Designing a nanobody against a PapB/FocB family regulator

The target was a PapB/FocB family fimbrial expression transcriptional regulator from Escherichia coli.

Target sequence: MCKDDTKCCPKINSNELYPGGVDEKHFLLLVSIAPIYSVNVYKSLRAYFVEGRSRRYICDNYKINNGYLTVSINKINNLHRSLIRILRYYV

Starting nanobody, numbered sequentially along its chain: QVQLQESGGGLVQAGGSLRLSCAASGNIFALINAGWYRQAPGKEREFVAAIINGRITDYADSVKGRFTISRDNAKNTVYLQMNSLKPEDTAVYYCASLVYDYWGQGTQVTVSS

The predicted pose of the binder on its target:
């Protein structure tokens, strides 16, 4: 399971991050390197990835349409997939 | 290790202004994701403002339009400019490094009516 002696690793999800499945510090690290510039998009993505809110809730409570929310979610998942592909060069 | 030091608190009359500073030592990126929180006597600590990736800012509704968070990259310092202060803003204000979970010791802000 965990081969590091620093601490036991949580299981990394597949190549997709699911709603509510992202720890807040993990999310902040992703946003730190993702092309996210608007506070509204940031809060929408946090509601989705960290809080596990539905797309309907997010569209109703934030000024974001479902198409743009999808684009924004894909930006984060594309980053995540790139990080997974790179990880083997550091472990 | 990172040490956070708040400064700039004090006593001010309602309607006045204060500028809080939070300086980080050690990790020069400690405050790129930073927040200000406050705790009034007998209340839970509450969110005030955050700066994410050094540029995205977010505020609690109760302070929006009156407070401004900013970061000086050259000084590794985050500021909270507090304008139009009200007695209900009276609290100990804490700076936090959000990713690293470091907290300052707090600075007292007291707003007299």
């Amino acid at each position: 399971m965990c081969k590091d002696d620093t601490k036991c690793c949580p299981k990394i999800n597949s190549n997709e991050l699911y709603p509510g499945g992202v720890d807040e510090k993990h999310f902040l690290l992703l946003v730190s390197i993702a092309p996210i510039y608007s506070v509204n998009v940031y809060k929408s993505l946090r509601a989705y990835f960290v809080e596990g809110r539905s797309r309907r809730y997010i569209c109703d409570n934030y000024k974001i349409n479902n198409g743009y929310l999808t684009v924004s979610i894909n930006k984060i998942n594309n980053l995540h997939r790139s990080l997974i592909r790179i990880l083997r060069y550091y472990v | 290790q990172v040490q956070l030091q708040e400064s700039g608190g004090g006593l001010v009359q309602a309607g006045g202004s204060l500028r809080l500073s939070c300086a980080a030592s050690g990790n020069i990126f400690a405050l790129i994701n930073a927040g200000w929180y406050r705790q009034a006597p007998g209340k839970e600590r509450e969110f005030v403002a955050a700066i994410i990736n050094g540029r995205i800012t977010d505020y609690a509704d109760s302070v929006k339009g009156r407070f401004t968070i900013s970061r000086d990259n050259a000084k590794n310092t985050v500021y909270l400019q507090m304008n139009s202060l009200k007695p209900e803003d009276t609290a100990v204000y804490y700076c936090a490094s959000l990713v690293y979970d470091y907290w300052g010791q707090g600075t007292q802000v007291t707003v007299s009516s």

All structures and changes in binding were predicted by computation, and none was confirmed by measurement.

Step 1 made N53D and D58N in the binder's CDR2, and the parent, here the starting design, remained the better predicted binder. Asn53 had hydrogen-bonded to the backbone of target Ser32, and Asp58 had formed a salt bridge with target Lys43. The variant could not be placed reliably on the target. Removing the charge that faced a lysine was a plausible cost, but the two edits could not be separated.

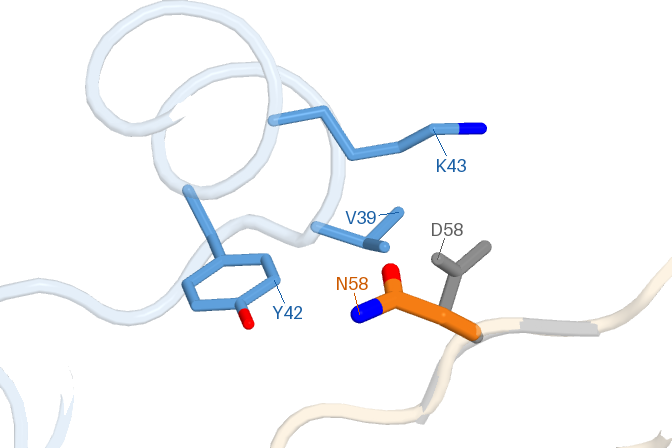
D58N laid onto the parent's pose, with the old side chain gray, the new one orange, and target Val39, Tyr42 and Lys43 blue. In every panel, a dashed line is a polar contact in that particular model; the discussion ignores those that don't recur across predictions.

Step 2 compared N53I and I56R with the parent, and the computed outcome was negative for binding. Binder Ile56 had rested against target Ile36, Tyr37, Val39 and Tyr42. No dependable pose emerged, but arginine probably suited this largely hydrophobic patch poorly, and isoleucine at 53 offered no side-chain hydrogen bond.

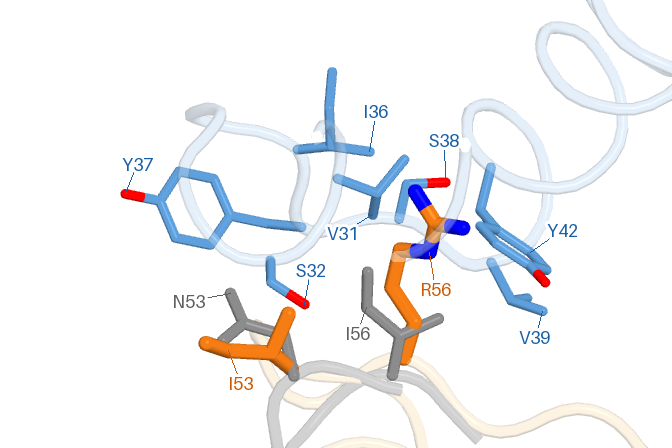
N53I and I56R laid onto the parent's pose, near target Ser32, Ile36, Tyr37 and Tyr42.

As a result of R55E and I56L in step 3, predicted affinity was lost. Binder Arg55 had lain against target Tyr37, a pairing that can draw on the attraction between a positive charge and an aromatic ring. Glutamate reversed that charge while leucine reshaped the neighboring side chain, and the uncertain pose left the cause open.

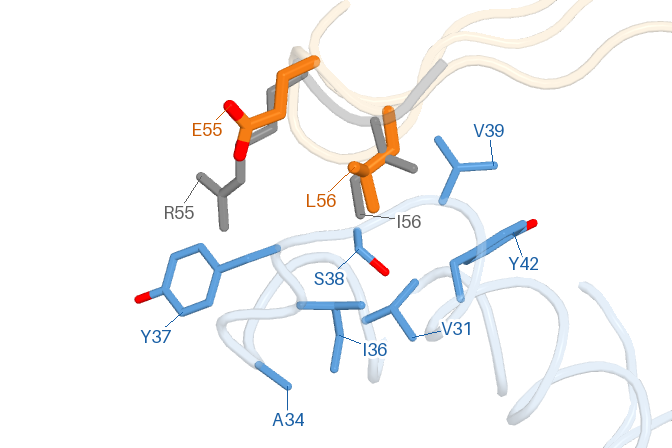
R55E and I56L near target Ile36, Tyr37, Val39 and Tyr42.

Step 4 made I56L alone, and the parent was again expected to bind better. Leucine kept the size and hydrophobicity of isoleucine but moved its branch one carbon outward. The new contacts could not be established, though the result suggested that shape mattered here.

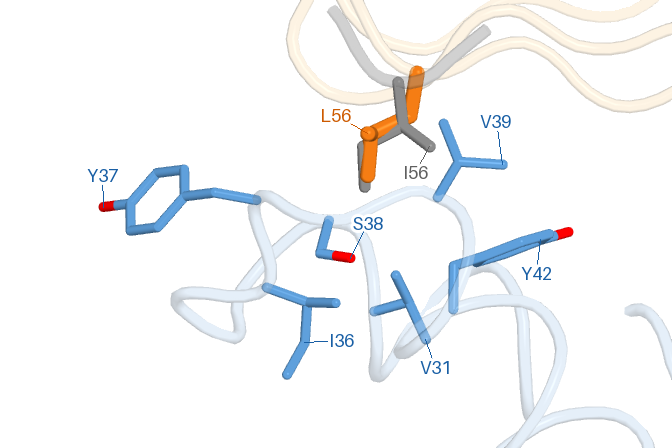
I56L among target Ile36, Tyr37, Val39 and Tyr42.

Step 5 combined N33P in CDR1 with I56L, and the computed outcome was strongly positive for binding. Binder Asn33 had hydrogen-bonded to target Ser32, whereas Pro33 only grazed Ser32 and Leu28. Binder Leu56 kept the isoleucine's partners and added target Ser38. Binder Asn53 traded its bond to the backbone of target Ser32 for one to Ile36, binder Ile52 shifted from target Leu28 to Val31, and binder Asp58 lost close packing with target Lys43 but kept the salt bridge.

Since I56L alone had fared worse, adding the proline made the difference, perhaps by restricting CDR1 and letting CDR2 settle differently. This variant became the parent.

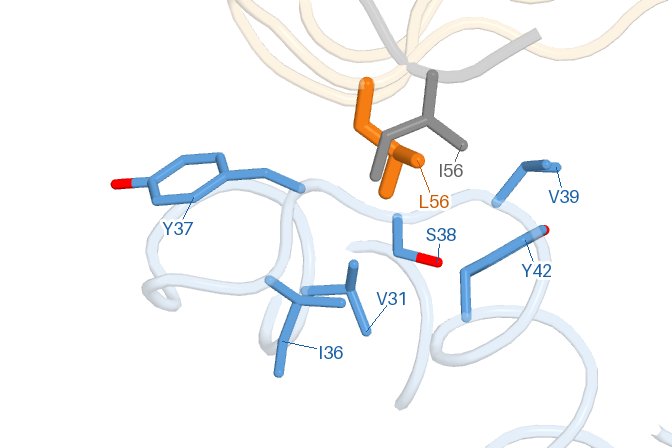
I56L with target Ile36, Tyr37, Ser38, Val39 and Tyr42.

With N53R and L56K in step 6, predicted affinity fell sharply. The parent's Asn53 had hydrogen-bonded to the backbone of target Val31 and Ile36, and its Leu56 had covered the hydrophobic patch. The variant had no trustworthy pose, and long, positively charged side chains probably suited neither role.

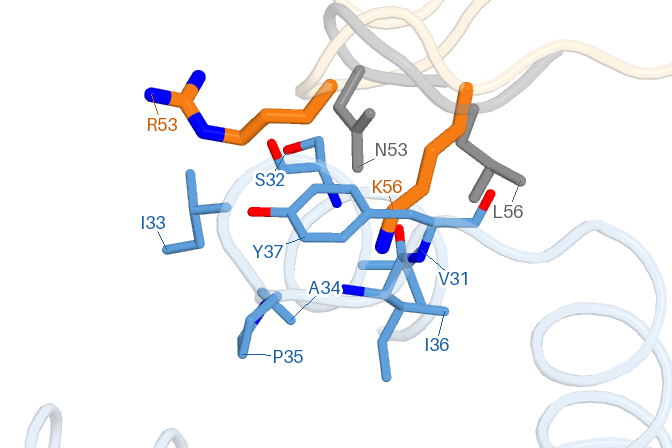
N53R and L56K laid onto the parent's pose, near target Val31, Ser32, Ile36 and Tyr37.

Step 7 made N53T and, in CDR3, V99A, leaving the parent the better predicted binder. Thr53 still touched target Ser32 but lacked the asparagine's bonds to the target backbone, while Ala99 kept the valine's contact with target Leu29. Binder Leu56 lost target Tyr37, although binder Ile52 and Asp101 gained packing with target Ser32 and Lys25, respectively. Threonine may have been too short to reach the backbone.

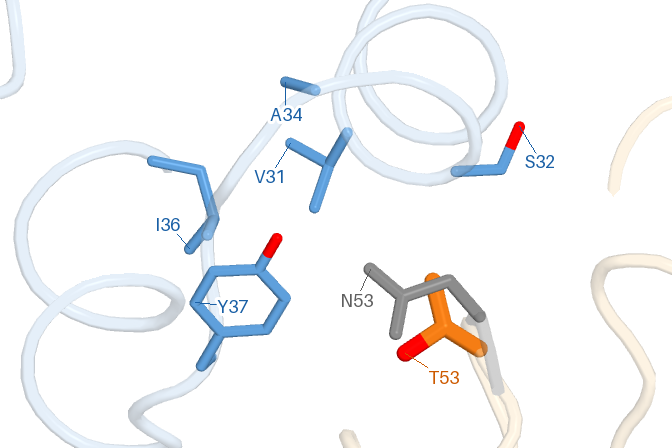
N53T near target Val31, Ser32 and Ile36.

Step 8 set R55F and D58L against the parent, and the computed effect on binding was negative. Phe55 met target Tyr37 as arginine had. Leu58 kept target Val39 and added Tyr42, but gave up the salt bridge with Lys43. The extra hydrophobic contact may not have repaid the lost charge pair.

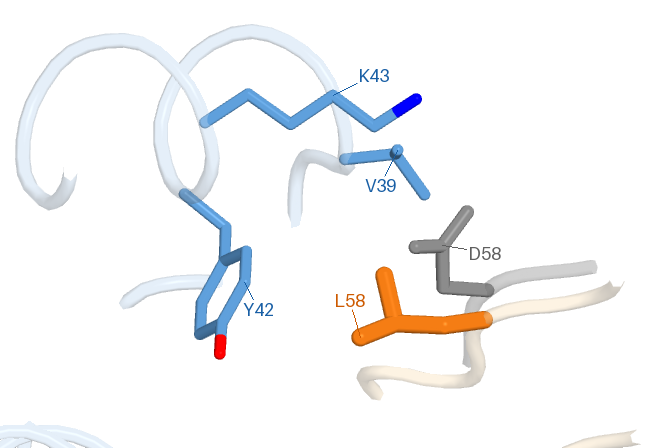
D58L beside target Val39, Tyr42 and Lys43.

As a result of L56Y and D58Y in step 9, much predicted affinity was lost. Bulky rings replaced both the leucine on the hydrophobic patch and the aspartate paired with target Lys43. Crowding and the missing charge were reasonable suspects, but the complex was too uncertain to show either effect.

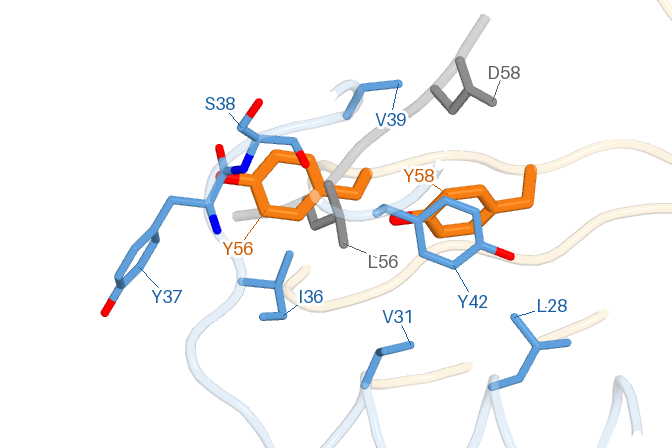
L56Y and D58Y near target Ile36, Tyr37, Val39 and Tyr42.

Step 10 introduced R55E and, in CDR3, L98N, and the parent was still expected to bind better. Glu55 lost the arginine's contact with target Tyr37 and found no lasting partner. Leu98 had brushed target Lys25 and Leu28, while Asn98 brushed only Lys25, although binder Val99 now reached Leu28. Either edit could have been responsible.

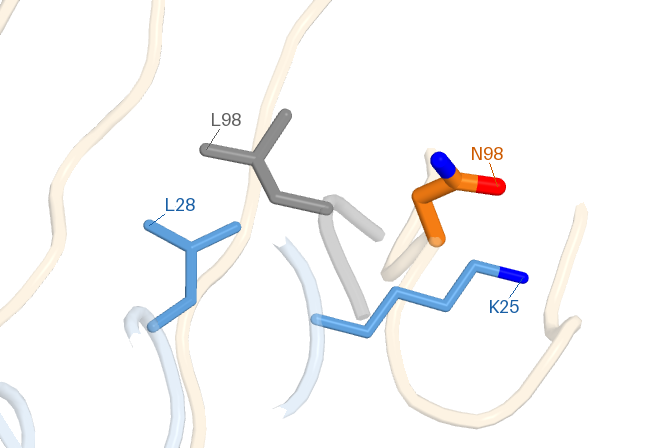
L98N beside target Lys25 and Leu28.

Step 11 compared G54P and L98P with the parent, and the computed outcome was positive for binding. Pro98 settled against target Leu28, which the leucine had only skimmed, and binder Val99 also gained that contact. Position 54 in CDR2 had no consistent target partner before or after, so any benefit there probably came from stiffening the loop. Neither edit was tested alone, and both passed into the new parent.

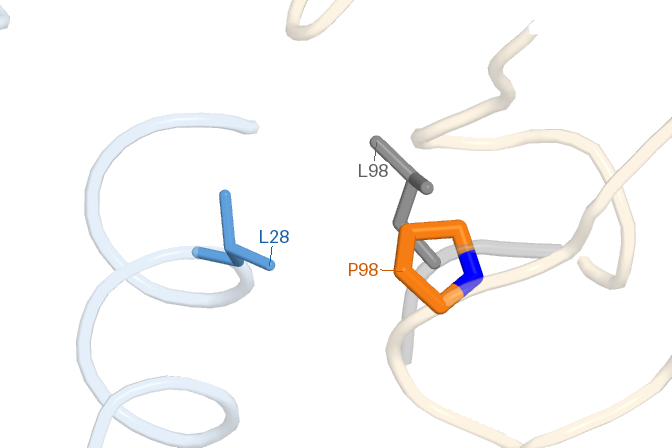
L98P beside target Leu28.

With I52L and L56I in step 12, predicted affinity dropped steeply. Binder position 52 kept target Tyr42 but lost Val31, and position 56 lost target Tyr42. Binder Pro98 also came away from target Leu28, and framework Lys64 approached the like charge of target Lys43. These scattered changes suggested a shift in how the whole binder sat.

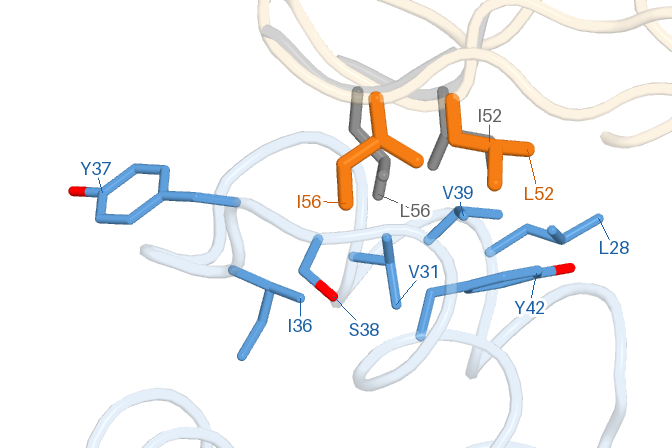
I52L and L56I near target Leu28, Val31, Ile36 and Tyr42.

Step 13 made I52V and N53S, and the parent was the better predicted binder by far. Val52 retained target Val31 and Tyr42, but Ser53 touched target Ser32 without the asparagine's backbone bonds. Binder Leu56 lost target Ile36 and Tyr37, and binder Asp58 lost target Val39, while binder Tyr100 gained target Leu29. As in step 7, the pattern suggested that Asn53 helped hold CDR2 in place.

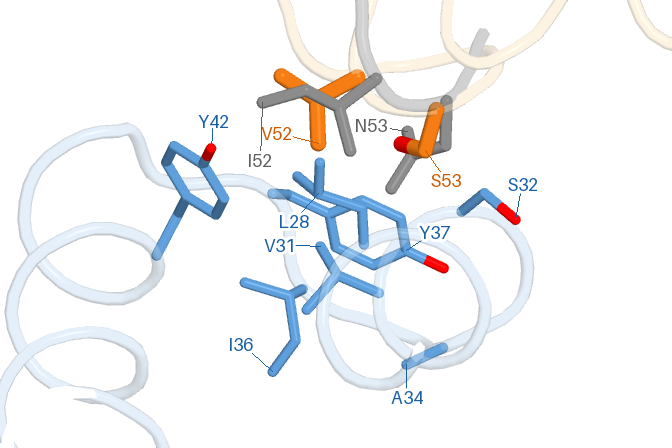
I52V and N53S near target Val31, Ser32, Ile36 and Tyr42.

Step 14 tested L56I alone, and the computed outcome was strongly negative for binding. Ile56 touched the same target residues as Leu56, so the contacts did not explain the loss. The preference of step 4 had reversed: the better isomer evidently depended on the rest of the binder. This edit could also have accounted for step 12.

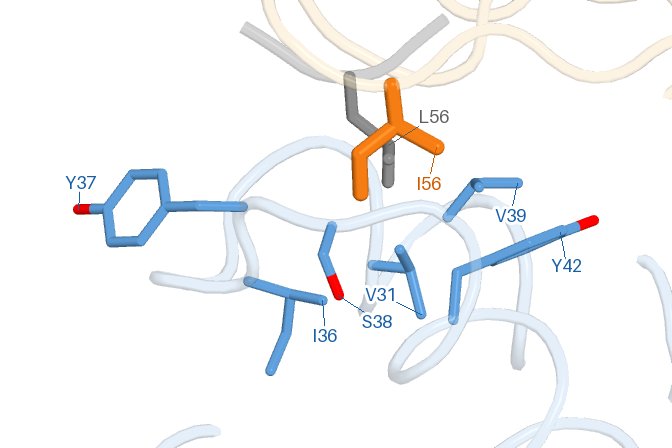
L56I among target Ile36, Tyr37, Ser38, Val39 and Tyr42.

As a result of L56I and D58E in step 15, predicted affinity fell greatly. Ile56 again kept the leucine's partners. The longer Glu58 touched target Lys43 but lost the salt bridge and the contact with Val39, while binder Pro33 moved against target Leu28. Glutamate did not rescue L56I, and its own effect remained unclear.

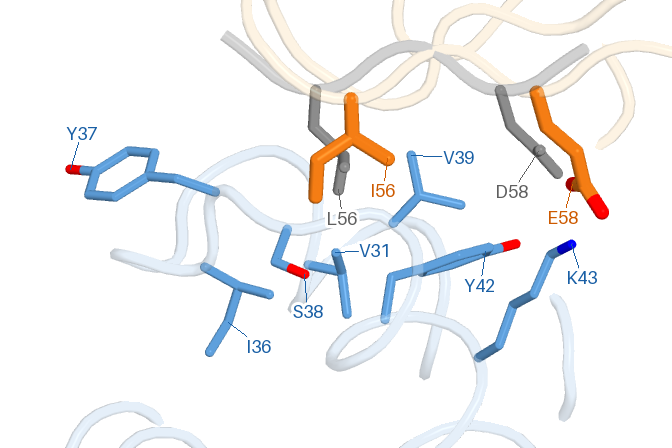
L56I and D58E near target Val39, Tyr42 and Lys43.

Step 16 made I52L alone, and the variant was predicted to outperform the parent as a binder. Leu52 kept target Tyr42 and lost Val31, so the contacts offered no reason for the gain. The edit was carried forward, its benefit apparently having been masked by L56I in step 12.

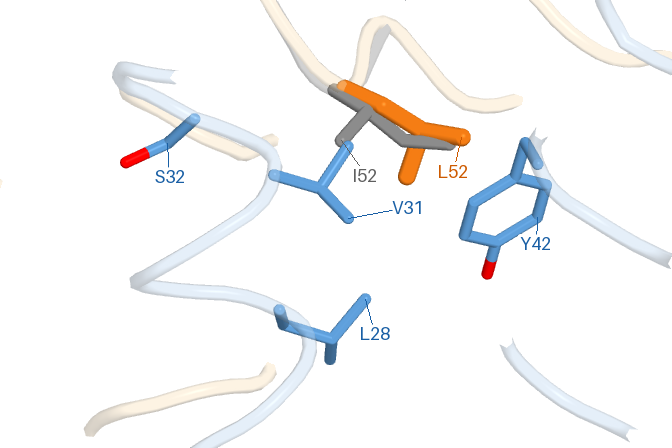
I52L near target Leu28, Val31, Ser32 and Tyr42.

This variant was the best design overall. It carried N33P, I52L, G54P, I56L and L98P, had a confidently modelled interface, and was predicted to bind far better than the start.

Final sequence: QVQLQESGGGLVQAGGSLRLSCAASGNIFALIPAGWYRQAPGKEREFVAAILNPRLTDYADSVKGRFTISRDNAKNTVYLQMNSLKPEDTAVYYCASPVYDYWGQGTQVTVSS

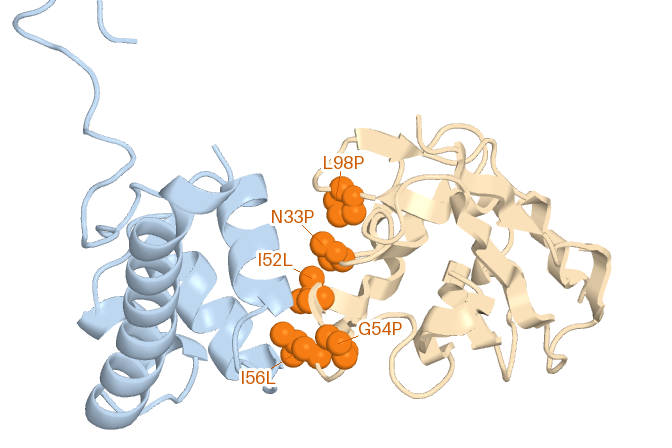
The final complex, with the target pale blue, the binder pale orange and the side chains that differ from the start as orange spheres.

The predictions favored an interface carried mainly by CDR2. Leucine suited binder position 52, against target Tyr42, and position 56, against target Ile36 through Val39 and Tyr42, although Leu56 was preferred only in designs containing Pro33. Around them, binder Asn53 offered an amide to the backbone of target Val31 and Ile36, binder Arg55 lay on target Tyr37, and binder Asp58 supplied a short acid for target Lys43. In CDR3, nonpolar Pro98 and Val99 together covered target Leu28 and Leu29, while the unedited Asp101 paired with target Lys25. Proline was favored at binder position 33, and jointly at 54 and 98.

The predictions argued against charged or aromatic residues at binder position 56, and against restoring isoleucine there once the prolines were present. They also disfavored replacing binder Asn53, Arg55 or Asp58. Apart from the isoleucine result, these cautions all rested on paired edits.